# Fitting an antibody to a Rhodobacterales c-type cytochrome

How can one antibody satisfy a surface that mixes charged side chains, clustered histidines and hydrophobic patches? This largely helical site on a c-type cytochrome from Rhodobacterales poses that problem: covering nonpolar groups is favorable, but polar groups stripped of water need new partners.

Target sequence: MPETVDLSQGAALYAQNCATCHGAELEGQPDWRTPGADGILPAPPHDDTGHTWHHSDAVLYNYTALGGDEVMARMGVTFDSGMPGFADSLTPQEIWNILAYIRSTWPDRIQEIQAVRTEAEISARGDR

Starting antibody Fv: VH: QVQLVQSGAEVKKPGASVKVSCKASGYDVTYHFMHWVRQAPGQGLEWMGETSLKDGGTTYNEKFKGKATMTRDTSTSTAYMELSSLRSEDTAVYYCTILSEYDDDDGYWGQGTLVTVSS VL: DIVMTQTPLSLSVTPGQPASISCRSSQSLLDFLGYSYLEWYLQKPGQSPKLLIYKASNRASGVPDRFSGSGSGTDFTLKISRVEAEDVGVYYCFQRDYVSSTFGQGTKLEIK

The predicted pose of the binder on its target:
Amino acid sequence: MPETVDLSQGAALYAQNCATCHGAELEGQPDWRTPGADGILPAPPHDDTGHTWHHSDAVLYNYTALGGDEVMARMGVTFDSGMPGFADSLTPQEIWNILAYIRSTWPDRIQEIQAVRTEAEISARGDR
Amino acid sequence: QVQLVQSGAEVKKPGASVKVSCKASGYDVTYHFMHWVRQAPGQGLEWMGETSLKDGGTTYNEKFKGKATMTRDTSTSTAYMELSSLRSEDTAVYYCTILSEYDDDDGYWGQGTLVTVSS
Amino acid sequence: DIVMTQTPLSLSVTPGQPASISCRSSQSLLDFLGYSYLEWYLQKPGQSPKLLIYKASNRASGVPDRFSGSGSGTDFTLKISRVEAEDVGVYYCFQRDYVSSTFGQGTKLEIK
Repeated sequence: MPETVDLSQGAALYAQNCATCHGAELEGQPDWRTPGADGILPAPPHDDTGHTWHHSDAVLYNYTALGGDEVMARMGVTFDSGMPGFADSLTPQEIWNILAYIRSTWPDRIQEIQAVRTEAEISARGDR
Repeated sequence: QVQLVQSGAEVKKPGASVKVSCKASGYDVTYHFMHWVRQAPGQGLEWMGETSLKDGGTTYNEKFKGKATMTRDTSTSTAYMELSSLRSEDTAVYYCTILSEYDDDDGYWGQGTLVTVSS
Repeated sequence: DIVMTQTPLSLSVTPGQPASISCRSSQSLLDFLGYSYLEWYLQKPGQSPKLLIYKASNRASGVPDRFSGSGSGTDFTLKISRVEAEDVGVYYCFQRDYVSSTFGQGTKLEIK
């Protein structure tokens, strides 16, 4: 994540691009843990009740930029996703500002857990 | 090549406290969590909580809040778990373990520390 | 808290025969990347637990290919295609989907 982020812009962009699916209060869709009849998961929460904080900054950025189908294809995983990619409509900085906003809504302990996962991933790749 | 070496067995009376240590070696554990797991005699495994080795932040299983205190010392790469107000039902083997989110070799476990509480 | 329920709690198997252990989660462990935060451990008599399977279906380093994990979401299975004498011990499923992690009750495997 960049050193400088704009949380106000992030909140606005979240409301414009994400909230329809993920909820204005980051609560996700009803029954989000269960795939629908088409095998696609409903939009999960982005608060501390969901799985967003389980993943490094890089994973979250790539998933948002590329969308679920492209990420699954690159991983070689057969799993259908309803998450669109935003790289064609949002700049990299705007995507980071959205992610920074989401992170800022979490309890401090959850923010720490996610930050440690980002740092561990960087350390394992030798990018320190 | 990670090793977790725990302190030796303890025998305590009810009402006492005990502090179990877990020293990590052969691995930079700064970006990892130390987990603590209890196993009472003849019983299953029970997750007690975790401590961030980076900043000392801790998450407890609700059952053990007020009973267990988990800390760490970065200068010695050692984690600690202290049990207070010991009762006979606290008799168990206590394990420390490191789990890594990005390493398929995670699952490094200490040898276990038997804590016996008897009058 | 997420409750993990194992079935059966005890299993007696003739050497060379298959074995199967089920684990059910009270909440789905499925992630939007398509994998589940479920691990399997074996605790051999007198030893610390050792990781067998992570993310529901991936064998840990050094684990024989007769062990396989399957399942997604709430229902998971550990299979041993041909049980050997060294497989004796207690098998645990373990969820890491949330801040507070949970073991199943354990399944004791014995040789008949």

All structures are modelled, and every effect on binding comes from computation rather than experiment. The prefixes H: and L: mark the binder's heavy and light chains, while target residues have no prefix. Numbering is sequential along each chain. Each mutant is made from the running best, initially the starting design, and compared with it.

## H:Y102->E + L:D97->L

Problem: What follows from adding an acid to CDR-H3 and removing one from CDR-L3?

Solution: The pair is predicted to destabilize the complex greatly. H:Y102 rests against A120 and E121, while L:D97 forms a salt bridge with R33 and hydrogen bonds with H51 and H54. The mutant cannot be placed reliably, but losing either the ring or the carboxylate could be costly.

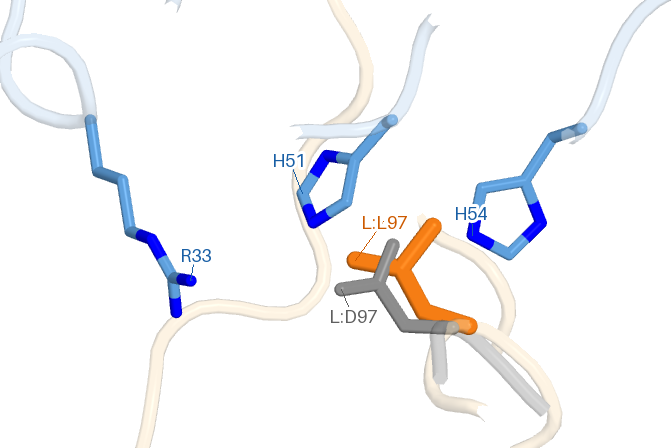
L:D97->L beside R33, H51 and H54, with the old side chain gray, the new one orange and target residues blue. These views use one predicted model apiece and draw its polar contacts as dashes; the discussion ignores those that don't recur across predictions.

## H:K54->R + L:S28->E

Problem: How do arginine in CDR-H2 and glutamate in CDR-L1 fare together?

Solution: They are predicted to destabilize the complex severely. Originally, H:K54 pairs with E119 and L:S28 hydrogen-bonds to the backbone of R33. Glutamate cannot donate serine's side-chain bond, but without a dependable structure neither mutation can be singled out.

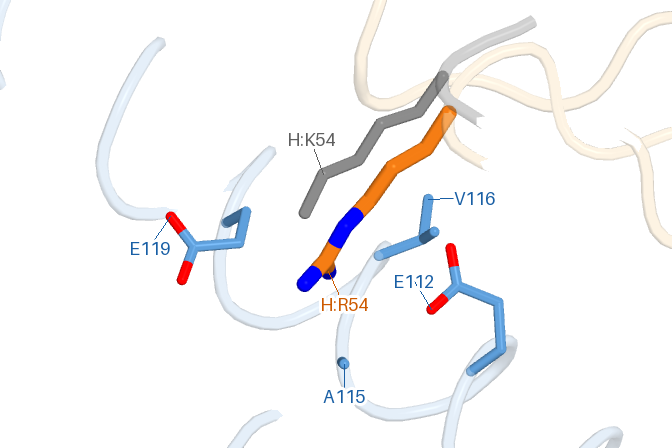
H:K54->R with target residues E112, A115, V116 and E119.

## H:T59->I + L:F32->S

Problem: What if CDR-H2 loses a hydroxyl and CDR-L1 gains one?

Solution: This mutant is predicted to destabilize the complex strongly. H:T59 hydrogen-bonds to R109, and L:F32 lies against H51, H55 and Y63. The new arrangement is uncertain, though isoleucine lacks the bonding group and serine probably cannot fill the ring's space.

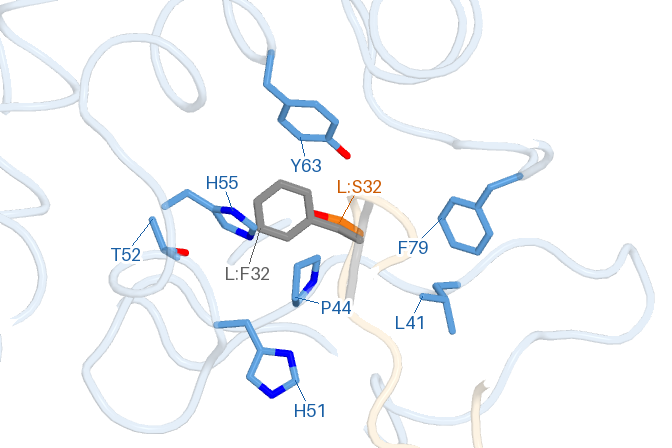
L:F32->S among target residues including H51, H55 and Y63.

## H:G57->Q

Problem: What does a side chain do at this CDR-H2 glycine?

Solution: Glutamine is predicted to destabilize the complex. The backbone hydrogen bond to R109 survives, and the side chain adds no contact. Elsewhere, L:Y35 meets H55 and L:Q27 loses its bond to R33. These shifts do not clearly explain the result.

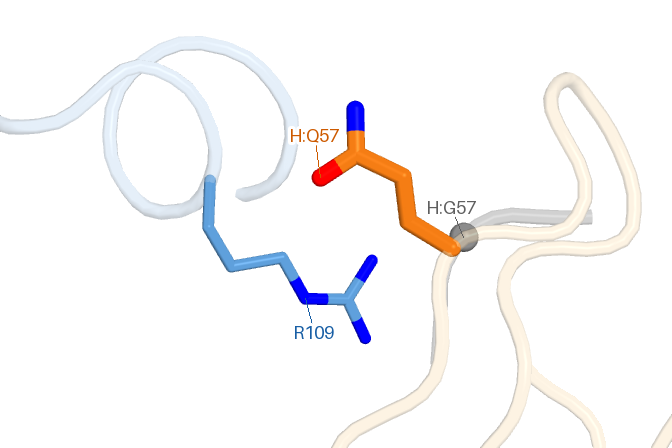
H:G57->Q beside target residue R109.

## L:L29->F

Problem: How does an aromatic ring compare with leucine in CDR-L1?

Solution: The ring is predicted to destabilize the complex greatly. L:L29 has no consistent target contact, and the mutant's binding geometry is unresolved. Leucine may support the loop from within, where extra bulk could displace neighbors that do reach the target.

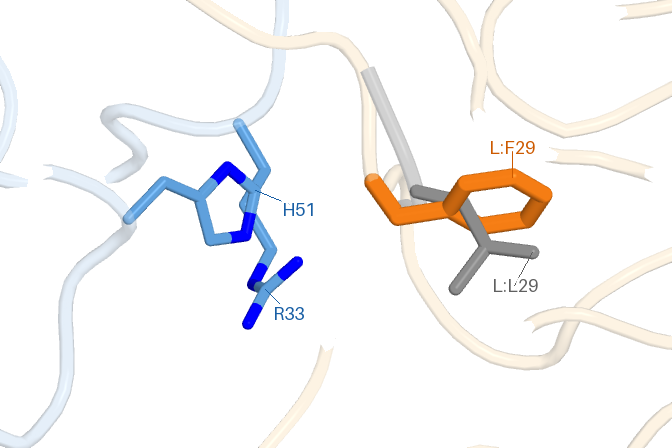
L:L29->F with target residues R33 and H51.

## L:S28->D + L:Y98->F

Problem: What happens when CDR-L1 and CDR-L3 each give up a hydroxyl?

Solution: Together, the mutations are predicted to destabilize the complex. Both positions still touch R33, but each loses a hydrogen bond to it, as does L:Q27. The added acid forms no salt bridge. The thinner network may be responsible, though each mutation's share is unknown.

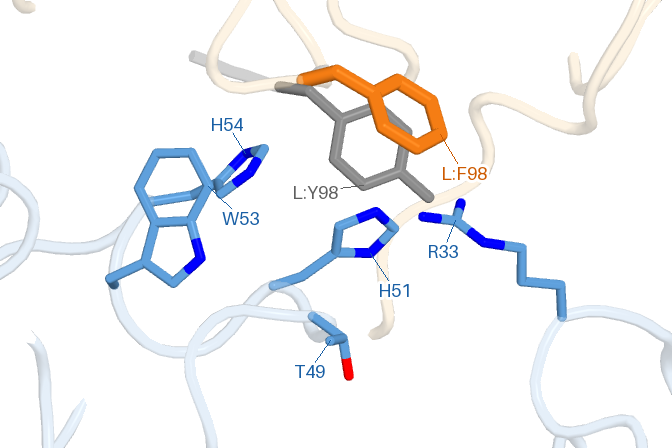
L:Y98->F with target residues R33, T49, H51, W53 and H54.

## L:G34->I

Problem: What comes of replacing this CDR-L1 glycine with a branched hydrophobe?

Solution: Isoleucine is predicted to destabilize the complex sharply. L:G34 only grazes M72 and F79, and no trustworthy placement emerges for the mutant. The loop may need a backbone conformation that glycine adopts most easily.

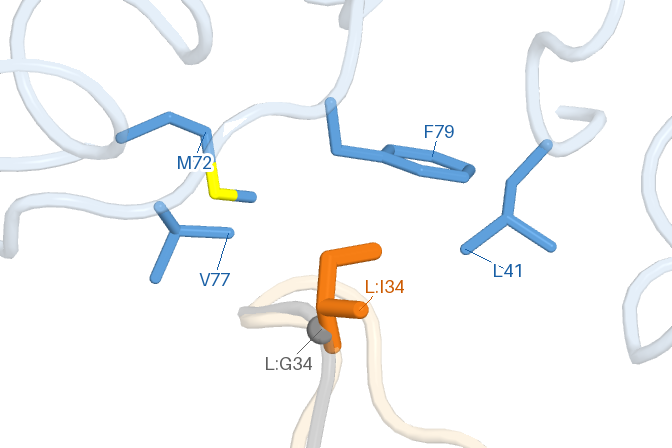
L:G34->I near target residues L41, M72, V77 and F79.

## H:F33->G + L:L29->K

Problem: How does the interface respond to glycine in CDR-H1 and lysine in CDR-L1?

Solution: The combination is predicted to destabilize the complex greatly. H:F33 covers I113 and V116, whereas L:L29 makes no lasting contact. The mutant's contacts are uncertain, but glycine would uncover that hydrophobic patch, and lysine could disturb the light-chain loop.

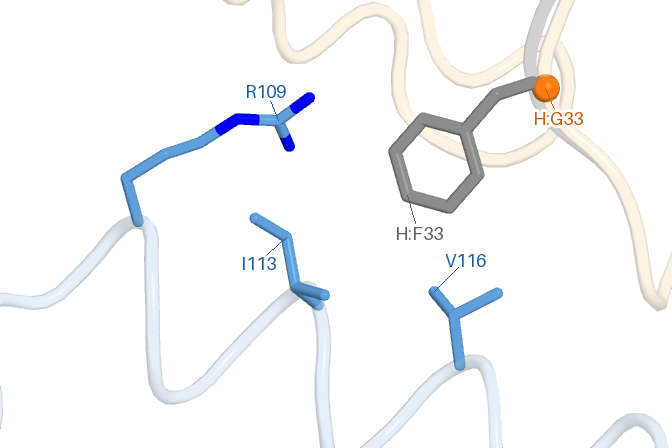
H:F33->G, overlaid on the earlier design's pose, with target residues R109, I113 and V116.

## H:K54->R + L:Y98->W

Problem: What do larger side chains of similar chemistry do in CDR-H2 and CDR-L3?

Solution: They are predicted to stabilize the complex, and this mutant becomes the running best. The salt bridge from H:54 switches from E119 to E112. Tryptophan leaves tyrosine's partner R33 for D48, T49 and W53. Elsewhere, L:Y35 and L:Y37 gain histidine contacts, although L:R96 approaches the similarly charged R117.

Either mutation could supply the gain. Since H:K54->R is accommodated here, its earlier result probably reflects L:S28->E or that particular combination.

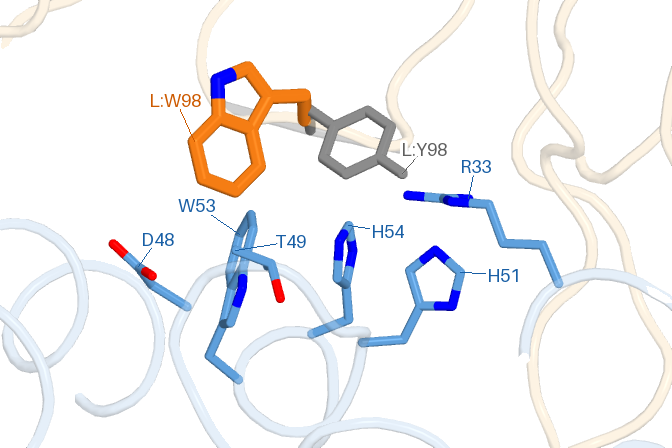
L:Y98->W with target residues including R33, D48, T49 and W53.

## L:G34->P

Problem: What is the effect of stiffening CDR-L1 with proline?

Solution: Proline is predicted to destabilize the complex strongly. It settles against M72 and F79, where glycine only brushes F79, but L:F32 loses T52 and L:L33 loses M72. Together with the isoleucine result, this suggests that loop shape matters more here than added contact.

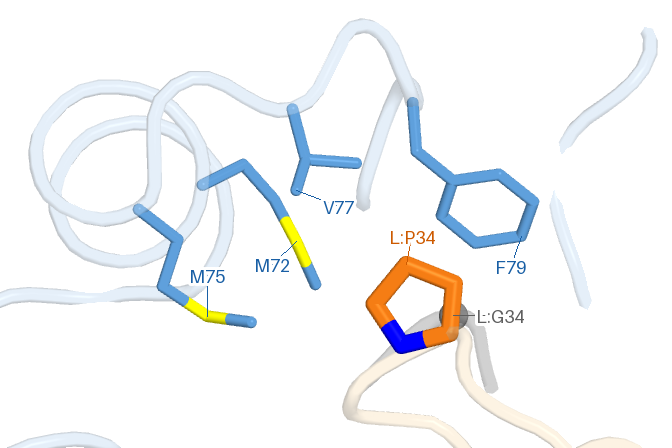
L:G34->P near target residues M72, M75, V77 and F79.

## H:Y31->K + H:Y102->F

Problem: What follows from replacing tyrosines in CDR-H1 and CDR-H3?

Solution: Predicted stability is essentially unchanged, so the running best stays. Lysine keeps E119 and trades contact with A120 for a hydrogen bond to S123. Phenylalanine preserves the packing against A120 and E121, suggesting that this hydroxyl is dispensable, although opposing effects could cancel.

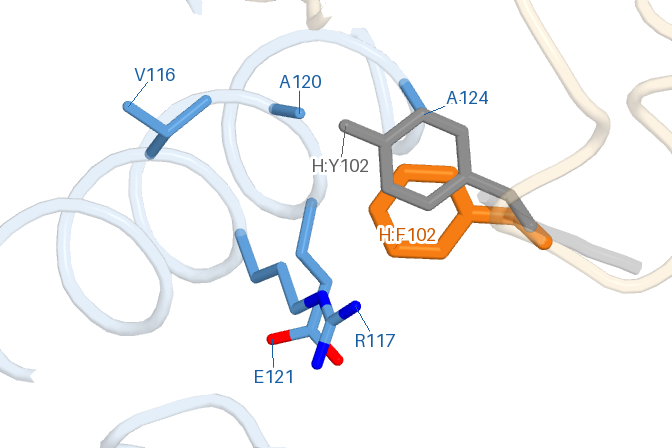
H:Y102->F with target residues including R117, A120, E121 and A124.

## L:W98->S

Problem: How does a small polar residue compare with tryptophan in CDR-L3?

Solution: Serine is predicted to stabilize the complex and joins the running best. It gives up tryptophan's packing against D48, T49 and W53, merely skimming W53, and L:Y35 loses H55. The contacts do not explain this gain. Perhaps the bulky ring carries a cost in strain or in displacing water from polar groups.

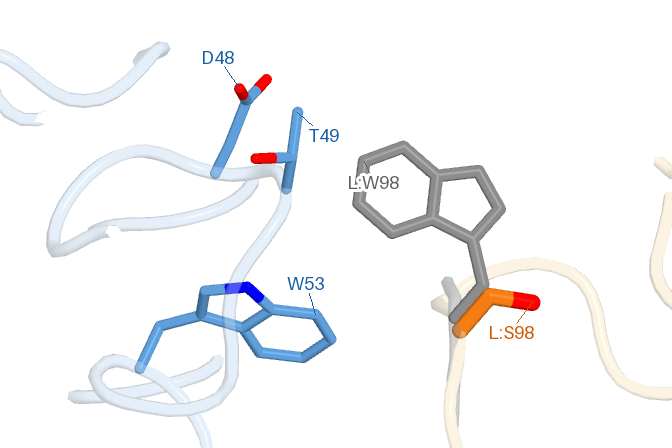
L:W98->S beside target residues D48, T49 and W53.

## H:F33->L + L:Y37->F

Problem: What results from trimming aromatic side chains in CDR-H1 and CDR-L1?

Solution: The pair is predicted to stabilize the complex, and both mutations carry forward. Leucine still covers I113 and V116. Phenylalanine stays against H51 and H54 but lacks tyrosine's hydrogen bond to H55.

Elsewhere, H:S52 gains packing with E112, H:E101 gains a backbone bond to R117, and H:Y102 reaches A124 while losing its own bond to R117. L:F32 releases P44 and T52. The interface may settle more comfortably overall, but neither mutation can take sole credit.

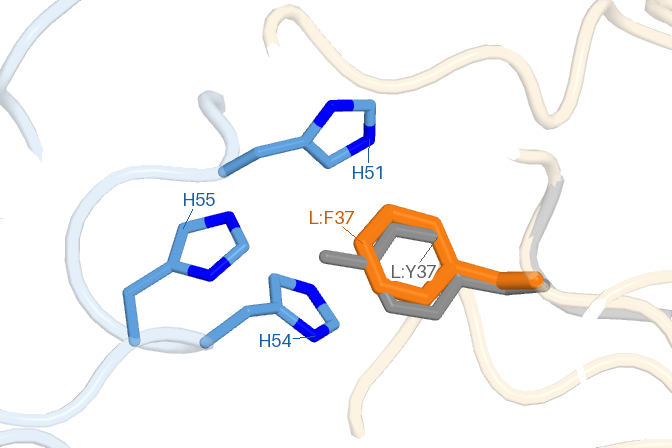
L:Y37->F beside target histidines H51, H54 and H55.

## H:S52->R

Problem: What does another positive charge do in CDR-H2?

Solution: This arginine is predicted to destabilize the complex. It touches E112 but loses serine's hydrogen bond and forms no salt bridge. The bridges from H:R54 to E112 and from H:D55 to R109 also disappear, suggesting that it crowds an established network.

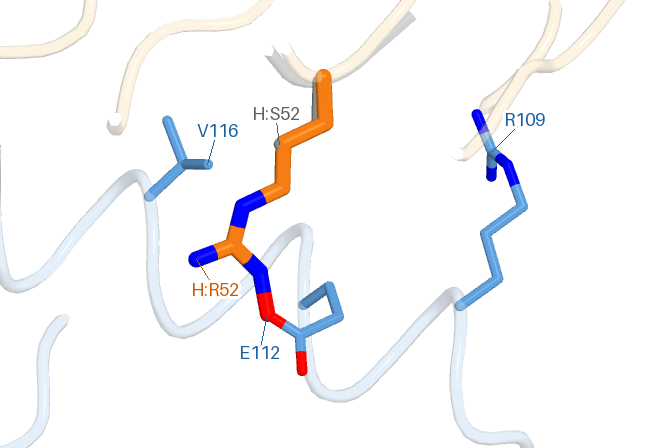
H:S52->R with target residues R109, E112 and V116.

## H:Y31->V + L:S28->T

Problem: How do beta-branched residues fare in CDR-H1 and CDR-L1?

Solution: The mutant is predicted to destabilize the complex. Valine retains E119 and A120 but no longer reaches S123. Threonine, despite its hydroxyl, loses serine's bond to the R33 backbone, and H:E101 loses its backbone bond to R117. Any of these losses could contribute.

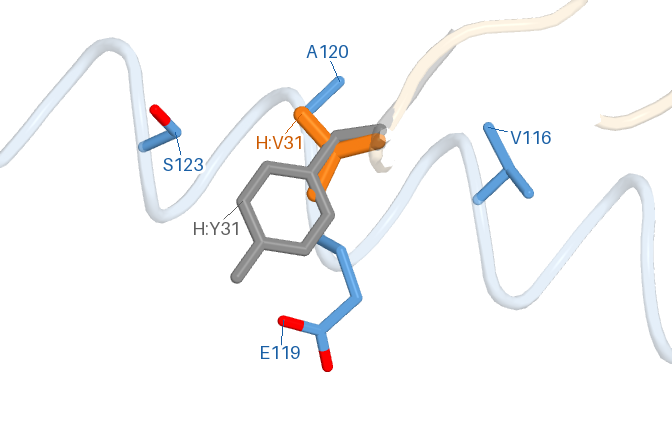
H:Y31->V with target residues V116, E119, A120 and S123.

## H:R54->Y + L:D31->N

Problem: What if CDR-H2 and CDR-L1 each exchange a charged residue for a neutral one?

Solution: These exchanges are predicted to destabilize the complex severely. H:R54 pairs with E112, and L:D31 hydrogen-bonds to H55. No reliable structure shows their replacements, but tyrosine cannot form the salt bridge and asparagine may be a weaker acceptor.

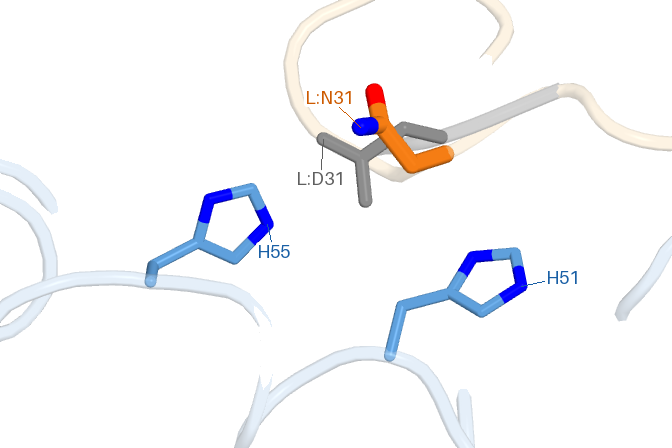
L:D31->N beside target residues H51 and H55.

## L:L33->I + L:F37->T

Problem: What does reshaping two hydrophobic positions in CDR-L1 do?

Solution: It is predicted to destabilize the complex. Isoleucine keeps H55 and Y63 while trading M72 for M75. Threonine scarcely reaches H54, whereas phenylalanine covers both H51 and H54, and L:S28 loses contacts with R33. The missing ring is a plausible cause, though it is not tested alone.

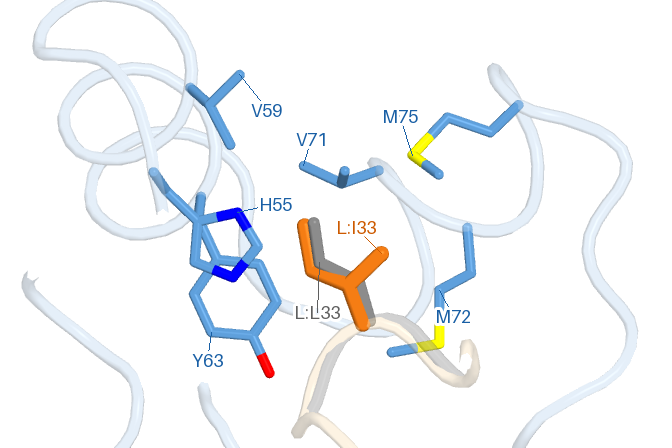
L:L33->I among target residues including H55, Y63, M72 and M75.

## H:F33->L + H:K54->R + L:Y37->F + L:Y98->S

The overall best design carries these mutations. Relative to the start, it is predicted to stabilize the complex greatly, and its interface is modelled with confidence.

Final sequence: VH: QVQLVQSGAEVKKPGASVKVSCKASGYDVTYHLMHWVRQAPGQGLEWMGETSLRDGGTTYNEKFKGKATMTRDTSTSTAYMELSSLRSEDTAVYYCTILSEYDDDDGYWGQGTLVTVSS VL: DIVMTQTPLSLSVTPGQPASISCRSSQSLLDFLGYSFLEWYLQKPGQSPKLLIYKASNRASGVPDRFSGSGSGTDFTLKISRVEAEDVGVYYCFQRDSVSSTFGQGTKLEIK

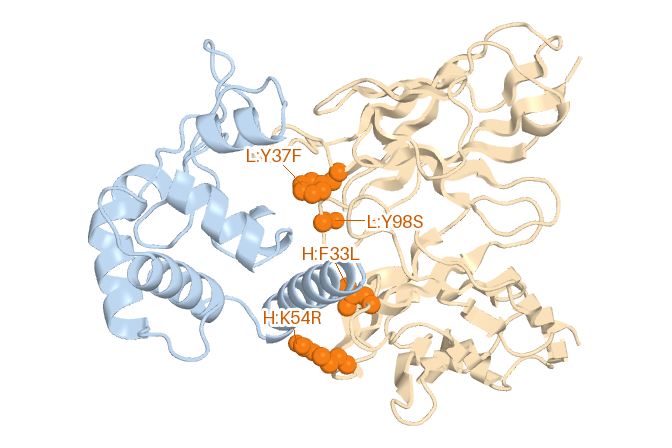
The whole final complex, with the target pale blue, the binder pale orange and side chains that differ from the start as orange spheres.

## What this target wants from a binder

Around the target's histidines, the predictions favor hydrophobic cover from L:F32, L:L33 and L:F37, alongside hydrogen-bonding acids at L:D31 and L:D97. R33 is held by L:D97 and the small hydroxyl-bearing L:S28. At L:98, serine is preferred to tryptophan despite touching less.

Along the helix bearing R109 through A124, they favor a hydrophobe such as H:L33 over I113 and V116, a long side chain at H:31 and an aromatic ring at H:102. Complementary charges surround this packing: H:E50 and H:D55 face R109, H:E101 faces R117, and H:R54 shares E112 with the compact H:S52.

The predictions disfavor replacing L:G34 or H:G57, enlarging L:L29, and crowding H:52 with arginine. These warnings rest on single mutations, whereas most of the other preferences come from paired mutations or modelled contacts and are less certain.